User: The target is a DUF3846 domain-containing protein from Hyphomicrobiales.

Target sequence: MTLNAYLVEVETRSIRMVTIDPANSLADIRRHIGCNLIDMVRIDRNHCIIVDDNGLMDEIPCFTEVADYASPLAGNLLIVGTDQFGETVSPQRPIEDFAAILTIRFPVLSPTFEAISGPHVFGSRVSGFTATLKAANPAVIATV

Starting nanobody: EVQLVESGGGLVQAGGSLRLSCVASGITISRDLMAWYRQPPGNERDWVATIFFGLKVYADSVKGRFTVSRDNAKNTLYLQMNSLEPEDTATYYCWDNDRKIWGQGTLVTVSS

Structure prediction before any mutation:
Amino acid sequence: MTLNAYLVEVETRSIRMVTIDPANSLADIRRHIGCNLIDMVRIDRNHCIIVDDNGLMDEIPCFTEVADYASPLAGNLLIVGTDQFGETVSPQRPIEDFAAILTIRFPVLSPTFEAISGPHVFGSRVSGFTATLKAANPAVIATV
Amino acid sequence: EVQLVESGGGLVQAGGSLRLSCVASGITISRDLMAWYRQPPGNERDWVATIFFGLKVYADSVKGRFTVSRDNAKNTLYLQMNSLEPEDTATYYCWDNDRKIWGQGTLVTVSS
């Protein structure tokens, strides 16, 4: 029996299908997410997102907003299905449905410049940076 | 009220190290674009380093020698300065770009 999930990699802004060992699913989930502490977020009757519960955002300011869910999610996400008994199963909707409800926010740093001039110098120098938070749905990519 | 206060400046010999601190009060800086600037004596204020969350960028003149960091629990921005040169002599300022506020500055003097 094959247990599949959708892995959102926040730094590459991508989503792809991965396989989870059903005999060792919690360990595989932790391995795909890259953390020990996980949290589960219900996104509909049949699906949950599993996410890192700690502060990866302190180092990389990428986060994911989920449609109709108030709190942003930090780190990689793993989307799974759930059955009527609460057991983890493969997602029951196509990967594109989940890509459409996820918005990854990521910073783009842009230099600012000022002119320099003097007896021997003409040009510009970096005077600072600004940041813009950009947004994208995760790109669907092929399973490795 | 709202302020940024730099400390850690002083006199140091070339090749030495200093760590500057910028403590924010009245505001939380954890989500702000923060920067260090320096003003050499008789010159304009120059950009040194910028930090936004874990993203860090440096002026070419300090790259590899200076490290900017932030401790969100202490609401404090740091600048670790290694391999200091006389050309690093300046008053160093903390800048919060989101709120457009400067600190008062801390003087660093590097002697040969």

All structures and binding outcomes here are computed predictions, untested by experiment.

Numbering each chain sequentially, what does R31Q+L55F do to the nanobody?

Reply: This mutant is predicted to be deleterious. In the starting binder, R31 in CDR1 only grazes target F63, while L55 in CDR2 nestles against target P61, P107 and L109. The mutant cannot be placed reliably, so its new contacts are unknown. A rigid ring may fit poorly where leucine sat, but either substitution could be responsible.

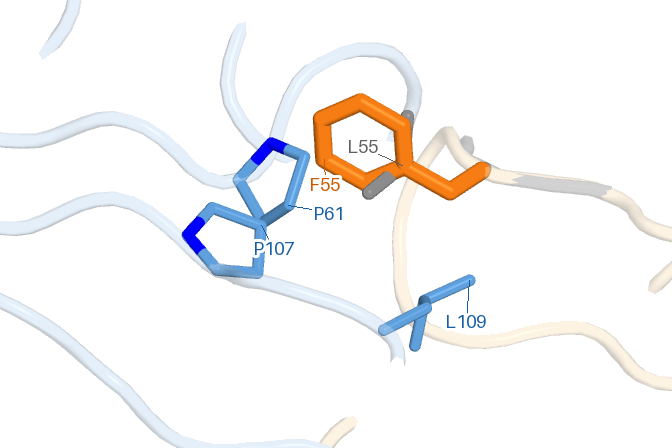
L55F overlaid on the earlier pose near target P61, P107 and L109, with the old side chain gray, the new one orange and target residues blue. Each close-up shows one of several predicted models, with close polar atoms joined by dashes; the text follows the consensus of the predictions, so the two can differ.

User: What about N97V, in CDR3?

Reply: It is predicted to be beneficial and becomes the working design. N97 brushes target F129 and T130, and valine brushes only F129, which hardly explains the gain. Elsewhere, binder F53 now meets target P107, and binder R70 gains a backbone hydrogen bond to target E59, although binder D71 approaches the similarly charged target D58. The benefit may come from the interface resettling.

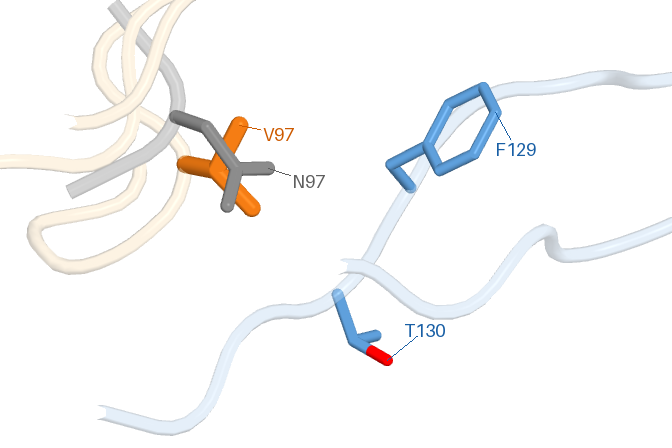
N97V beside target F129 and T130.

User: How does T50Y, in CDR2, fare?

Reply: The prediction is strongly deleterious. T50 rests against target F129. Tyrosine could in principle pair with that aromatic ring, but this mutant has no dependable binding pose. The larger side chain is apparently not accommodated in this particular sequence.

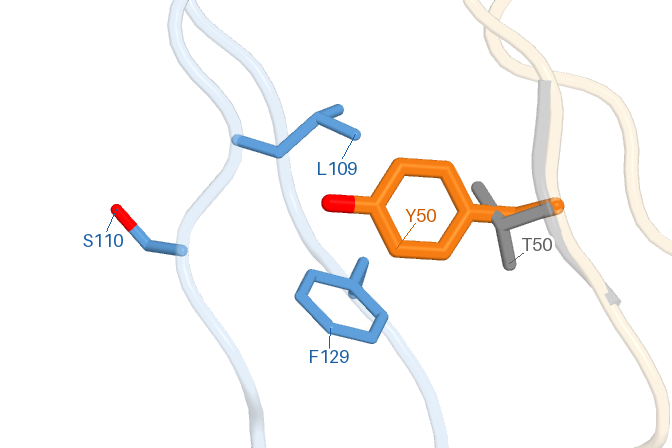
T50Y overlaid on the earlier pose near target L109, S110 and F129.

User: And T50L+F52N?

Reply: That pair is predicted to be strongly deleterious, with no trustworthy placement. Besides changing the neighbor of target F129, it removes the CDR2 ring lying against target P107, L109 and A131. A small, polar asparagine would probably cover that hydrophobic patch poorly, though T50L may contribute.

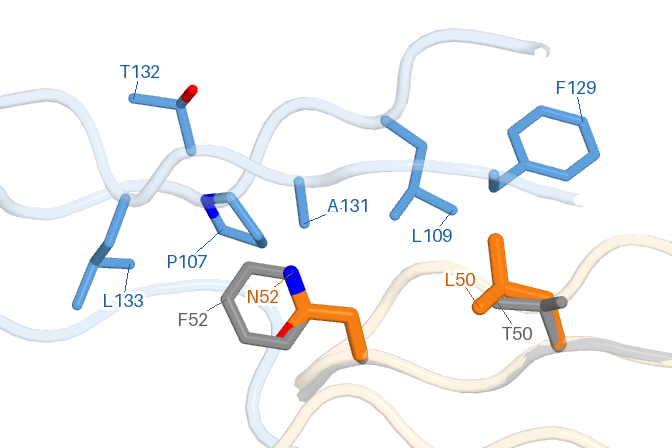
T50L+F52N on the earlier pose, with target P107, L109, F129 and A131.

User: What happens with G54S+L55V?

Reply: A strongly deleterious effect is predicted. In the working design, G54 makes a backbone-to-backbone hydrogen bond with target I60, and L55 contacts target P107, V108 and L109. The mutant's contacts are uncertain. Serine may alter the CDR2 turn, while the shorter valine may fall short of the target strand.

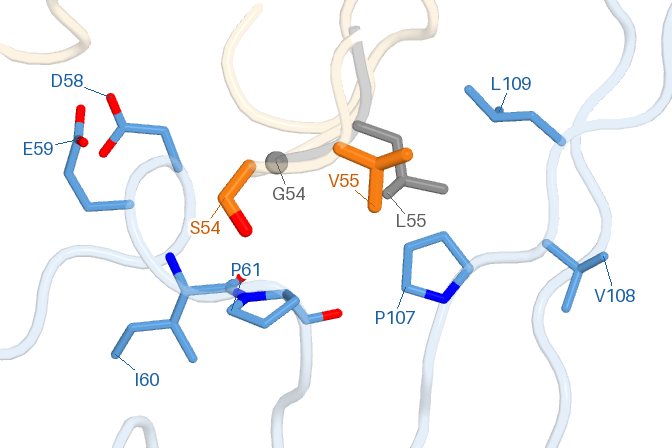
G54S+L55V with target D58 to P61 and P107 to L109.

User: What does L55Q do?

Reply: It is predicted to be strongly deleterious on its own, leaving no reliable pose. Glutamine has enough reach, but brings a polar amide to target P107, V108 and L109. Burying an amide without hydrogen-bond partners is costly, which suggests that leucine's hydrophobicity matters here.

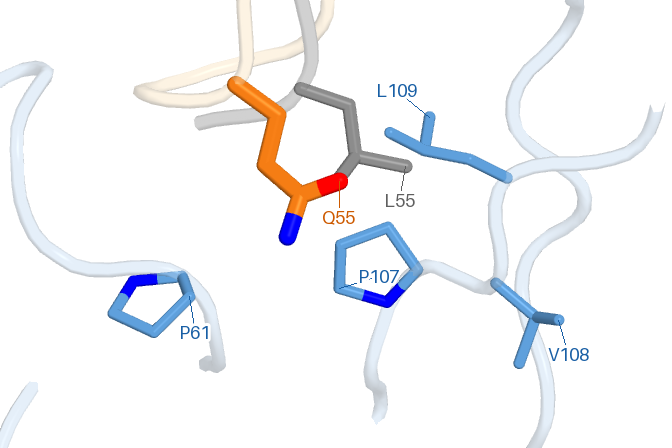
L55Q beside target P61, P107, V108 and L109.

User: How about L33K+G54R?

Reply: Together they are predicted to be strongly deleterious. L33 in CDR1 lies against target T130 and A131, and G54 bonds to the backbone of target I60. Long, charged side chains may be hard to house at such close approaches. With no credible pose for the mutant, neither substitution can be singled out.

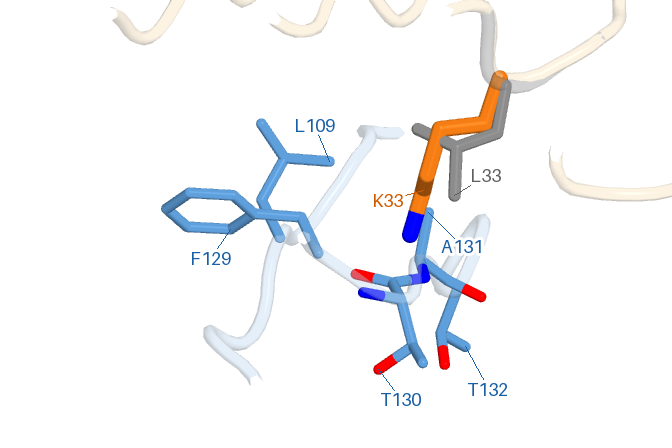
L33K on the earlier pose, near target F129, T130 and A131.

User: What is the effect of F53Y?

Reply: Strongly deleterious, according to the prediction. F53 in CDR2 sits among target F63, P107 and L133, all nonpolar. Tyrosine adds just a hydroxyl, yet the binder's placement becomes uncertain. That hollow plausibly lacks either the room or a polar partner for it.

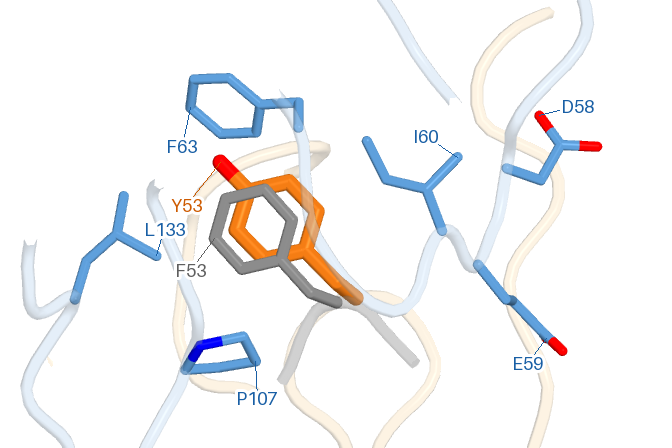
F53Y overlaid on the earlier pose among target I60, F63, P107 and L133.

User: And L33Y?

Reply: This substitution is also predicted to be strongly deleterious. Leucine's contact with target T130 and A131 gives way to an unresolved arrangement. A compact aliphatic side chain seems to suit this stretch of strand better than a long aromatic one.

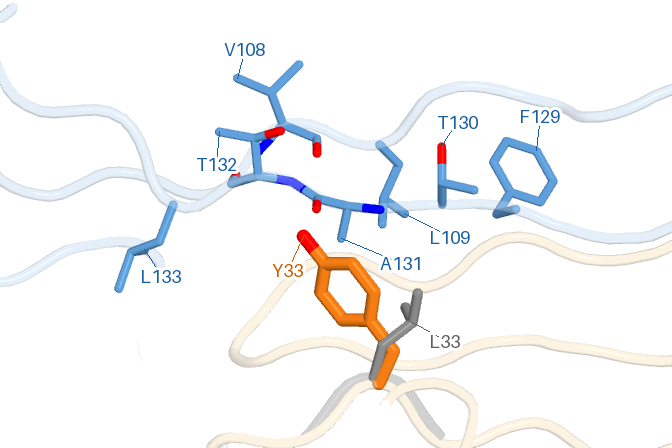
L33Y on the earlier pose, alongside target L109 and F129 to L133.

User: What comes of F52L+F53D?

Reply: The mutant is predicted to be strongly deleterious and has no dependable pose. The adjacent binder rings together cover target F63, P107, L109, A131 and L133. Leucine offers less surface, and aspartate brings charge to a nonpolar patch, so both could hurt.

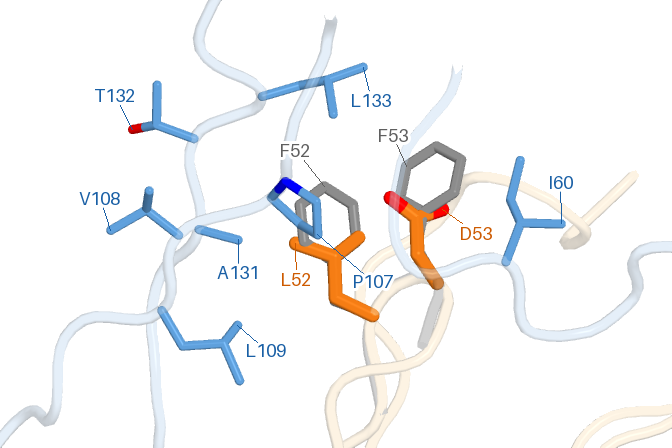
F52L+F53D on the earlier pose, with target P107, L109, A131 and L133.

User: How about T50Y+V97H?

Reply: This combination is predicted to be beneficial, and both substitutions enter the working design. Where threonine met only target F129, Y50 lies over G128 as well. H97 lightly touches target F129 and T130, whereas valine grazed only F129. Framework W47 trades its contact with target G128 for a hydrogen bond to the V126 backbone, and binder F52 reaches target T132.

T50Y was strongly deleterious alongside V97, so its effect appears to depend on position 97. Histidine's faint contacts do not explain why.

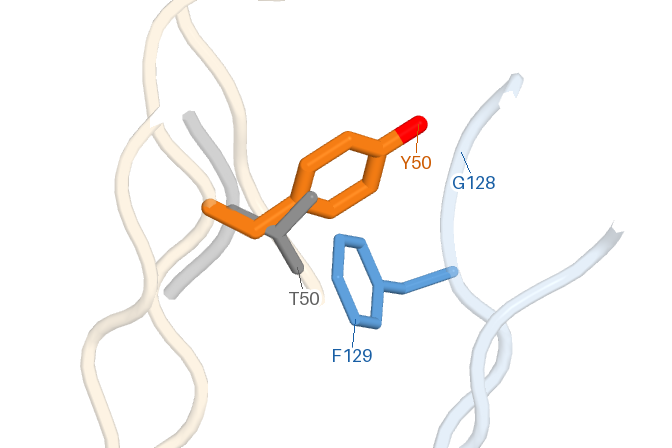
T50Y beside target G128 and F129.

User: What does F52I+L55N do?

Reply: It is predicted to be strongly deleterious. Binder F52 and L55 converge on target P107 and L109, and no reliable pose remains once both are replaced. Asparagine probably repeats the polarity problem of L55Q, while isoleucine lacks phenylalanine's broad, flat face.

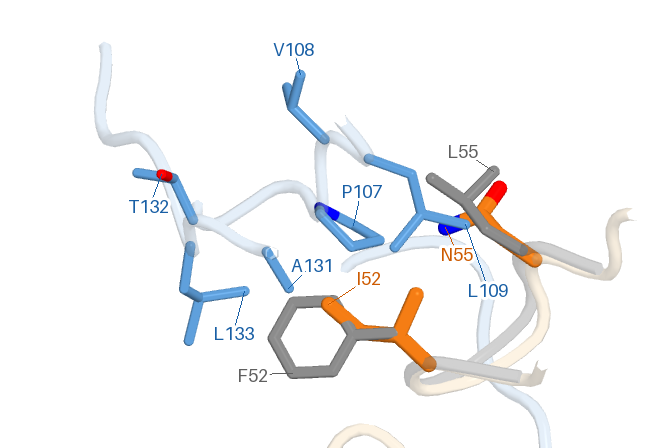
F52I+L55N overlaid on the earlier pose near target P107 to L109 and A131 to L133.

User: And G54T+K56R?

Reply: Here too the prediction is strongly deleterious, with the new contacts unresolved. G54 bonds to the backbone of target I60, and K56 forms a salt bridge with target E59. Arginine keeps the charge but changes its geometry, while the branched threonine may strain the turn. Their effects cannot be separated.

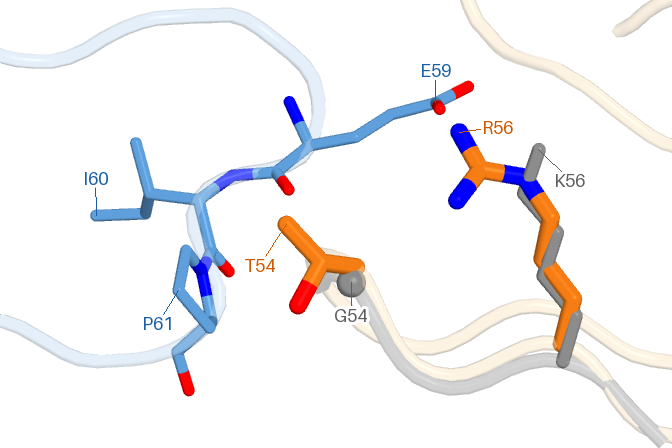
G54T+K56R on the earlier pose, beside target E59, I60 and P61.

User: What about L55N+V57T?

Reply: These substitutions are predicted to be strongly deleterious. L55 covers target P107 to L109, and V57, also in CDR2, spans target L109 and F129. Both replacements roughly preserve size while adding polarity, so lost hydrophobic contact may be why no convincing pose emerges.

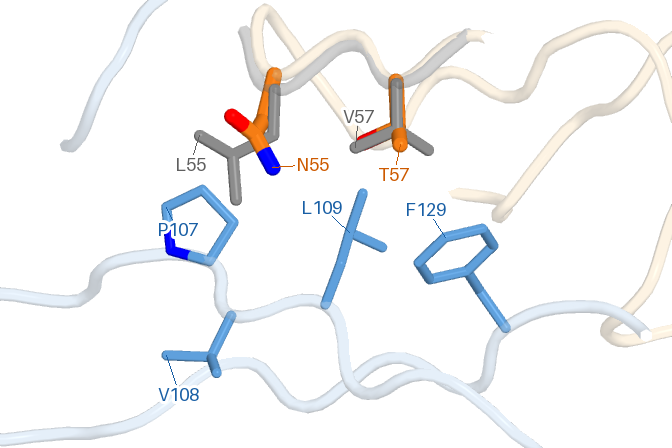
L55N+V57T on the earlier pose, with target P107, V108, L109 and F129.

User: How does R31W+G54A fare?

Reply: It is predicted to be beneficial and is carried forward as the working design. R31 only skimmed target F63 and L133, whereas W31 rests against target I60. A54 keeps the backbone hydrogen bond to I60 and adds contact with target P61. Binder F53 also reaches I60, while F52 loses target T132. Fuller nonpolar coverage of this target loop may explain the gain, though neither substitution is tested alone.

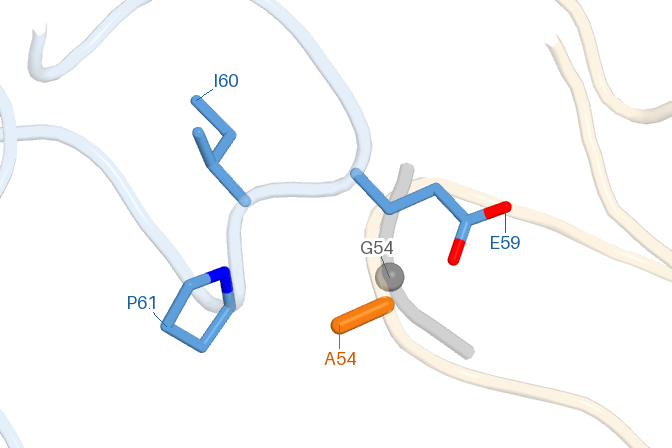
G54A beside target E59, I60 and P61.

User: What happens with Y50L+F53W?

Reply: A strongly deleterious result is predicted, without a reliable placement. Leucine removes the ring lying over target G128 and F129. Tryptophan may overfill the space F53 occupies among target I60, F63, P107 and L133. That would agree with F53Y, but either change could be at fault.

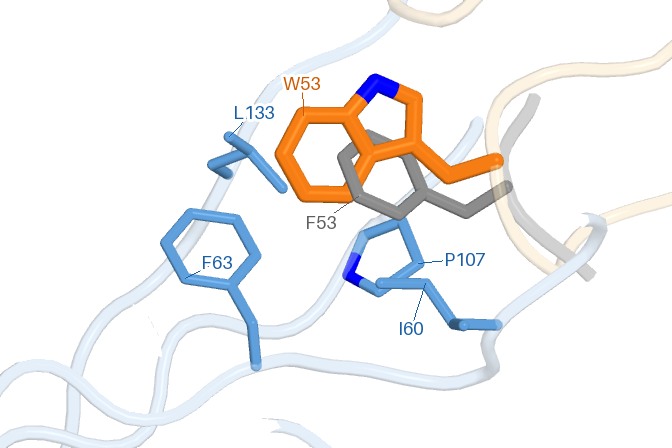
F53W overlaid on the earlier pose among target I60, F63, P107 and L133.

User: And L55V by itself?

Reply: It is predicted to be strongly deleterious. Leucine's fit against target P107, V108 and L109 gives way to an uncertain pose. Valine is still hydrophobic, but is shorter and branches nearer the backbone, so this position seems to need leucine's shape as well as its chemistry.

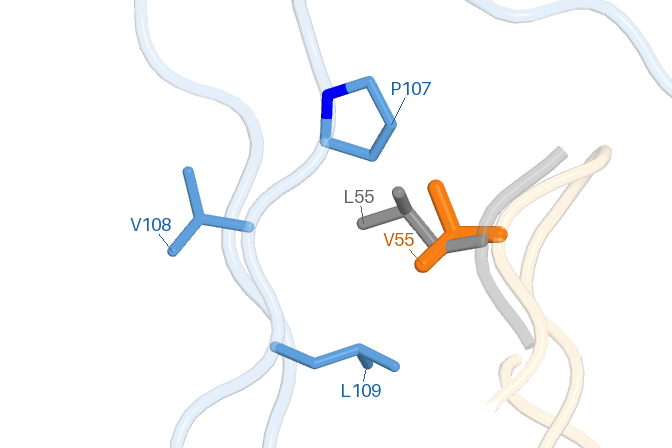
L55V on the earlier pose, near target P107, V108 and L109.

User: What does I51V+V57F do?

Reply: The pair is predicted to be strongly deleterious, and its contacts cannot be assigned. In CDR2, I51 leans on target E59, and V57 on target L109 and F129. Trimming the former may loosen the loop, while enlarging the latter may crowd the interface.

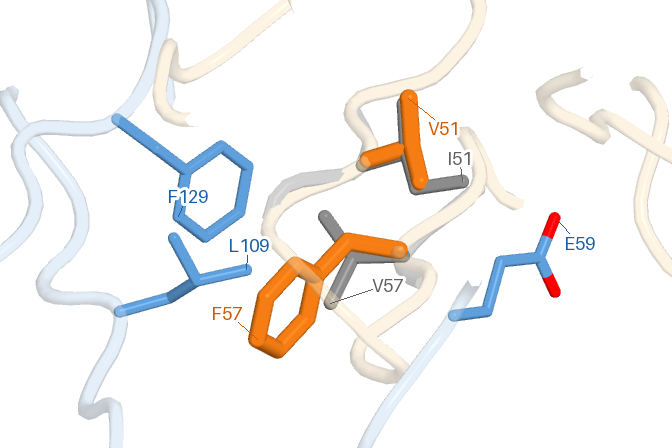
I51V+V57F on the earlier pose, with target E59, L109 and F129.

User: Which design comes out best overall?

Reply: The one carrying R31W+T50Y+G54A+N97H relative to the start. It is predicted to be far better than the starting nanobody, with moderate confidence in its modelled interface.

Final sequence: EVQLVESGGGLVQAGGSLRLSCVASGITISWDLMAWYRQPPGNERDWVAYIFFALKVYADSVKGRFTVSRDNAKNTLYLQMNSLEPEDTATYYCWDHDRKIWGQGTLVTVSS

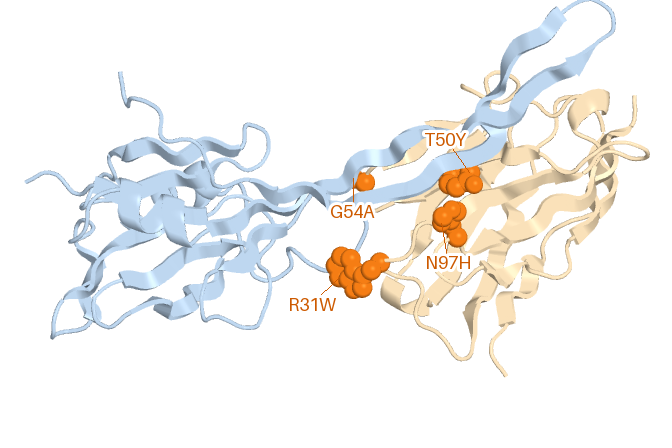
The whole final complex, with the target pale blue, the binder pale orange and side chains that differ from the start as orange spheres.

User: What does this target want from a binder?

Reply: The predictions favor a closely fitted hydrophobic CDR2 against the target's strands. That means phenylalanines at 52 and 53 around target P107 and L133, leucine at 55 along P107 to L109, and valine at 57 by L109 and F129. In CDR1, leucine at 33 suits target T130 and A131.

At the target loop, they favor binder W31 together with a small A54, covering I60 and P61 while keeping the backbone hydrogen bond. Near target F129, they favor binder Y50 paired with H97, which hydrogen-bonds to the F129 backbone in the final model.

Polar contacts surround this core. Binder K56 and D46 form salt bridges with target E59 and R125, and framework Y37 and W47 bond to the backbone of target S127 and V126, although no mutant isolates their value.

The predictions argue against polar or charged replacements in the hydrophobic core, a shorter side chain at 55, larger ones at 33 or 53, and Y50 alongside V97.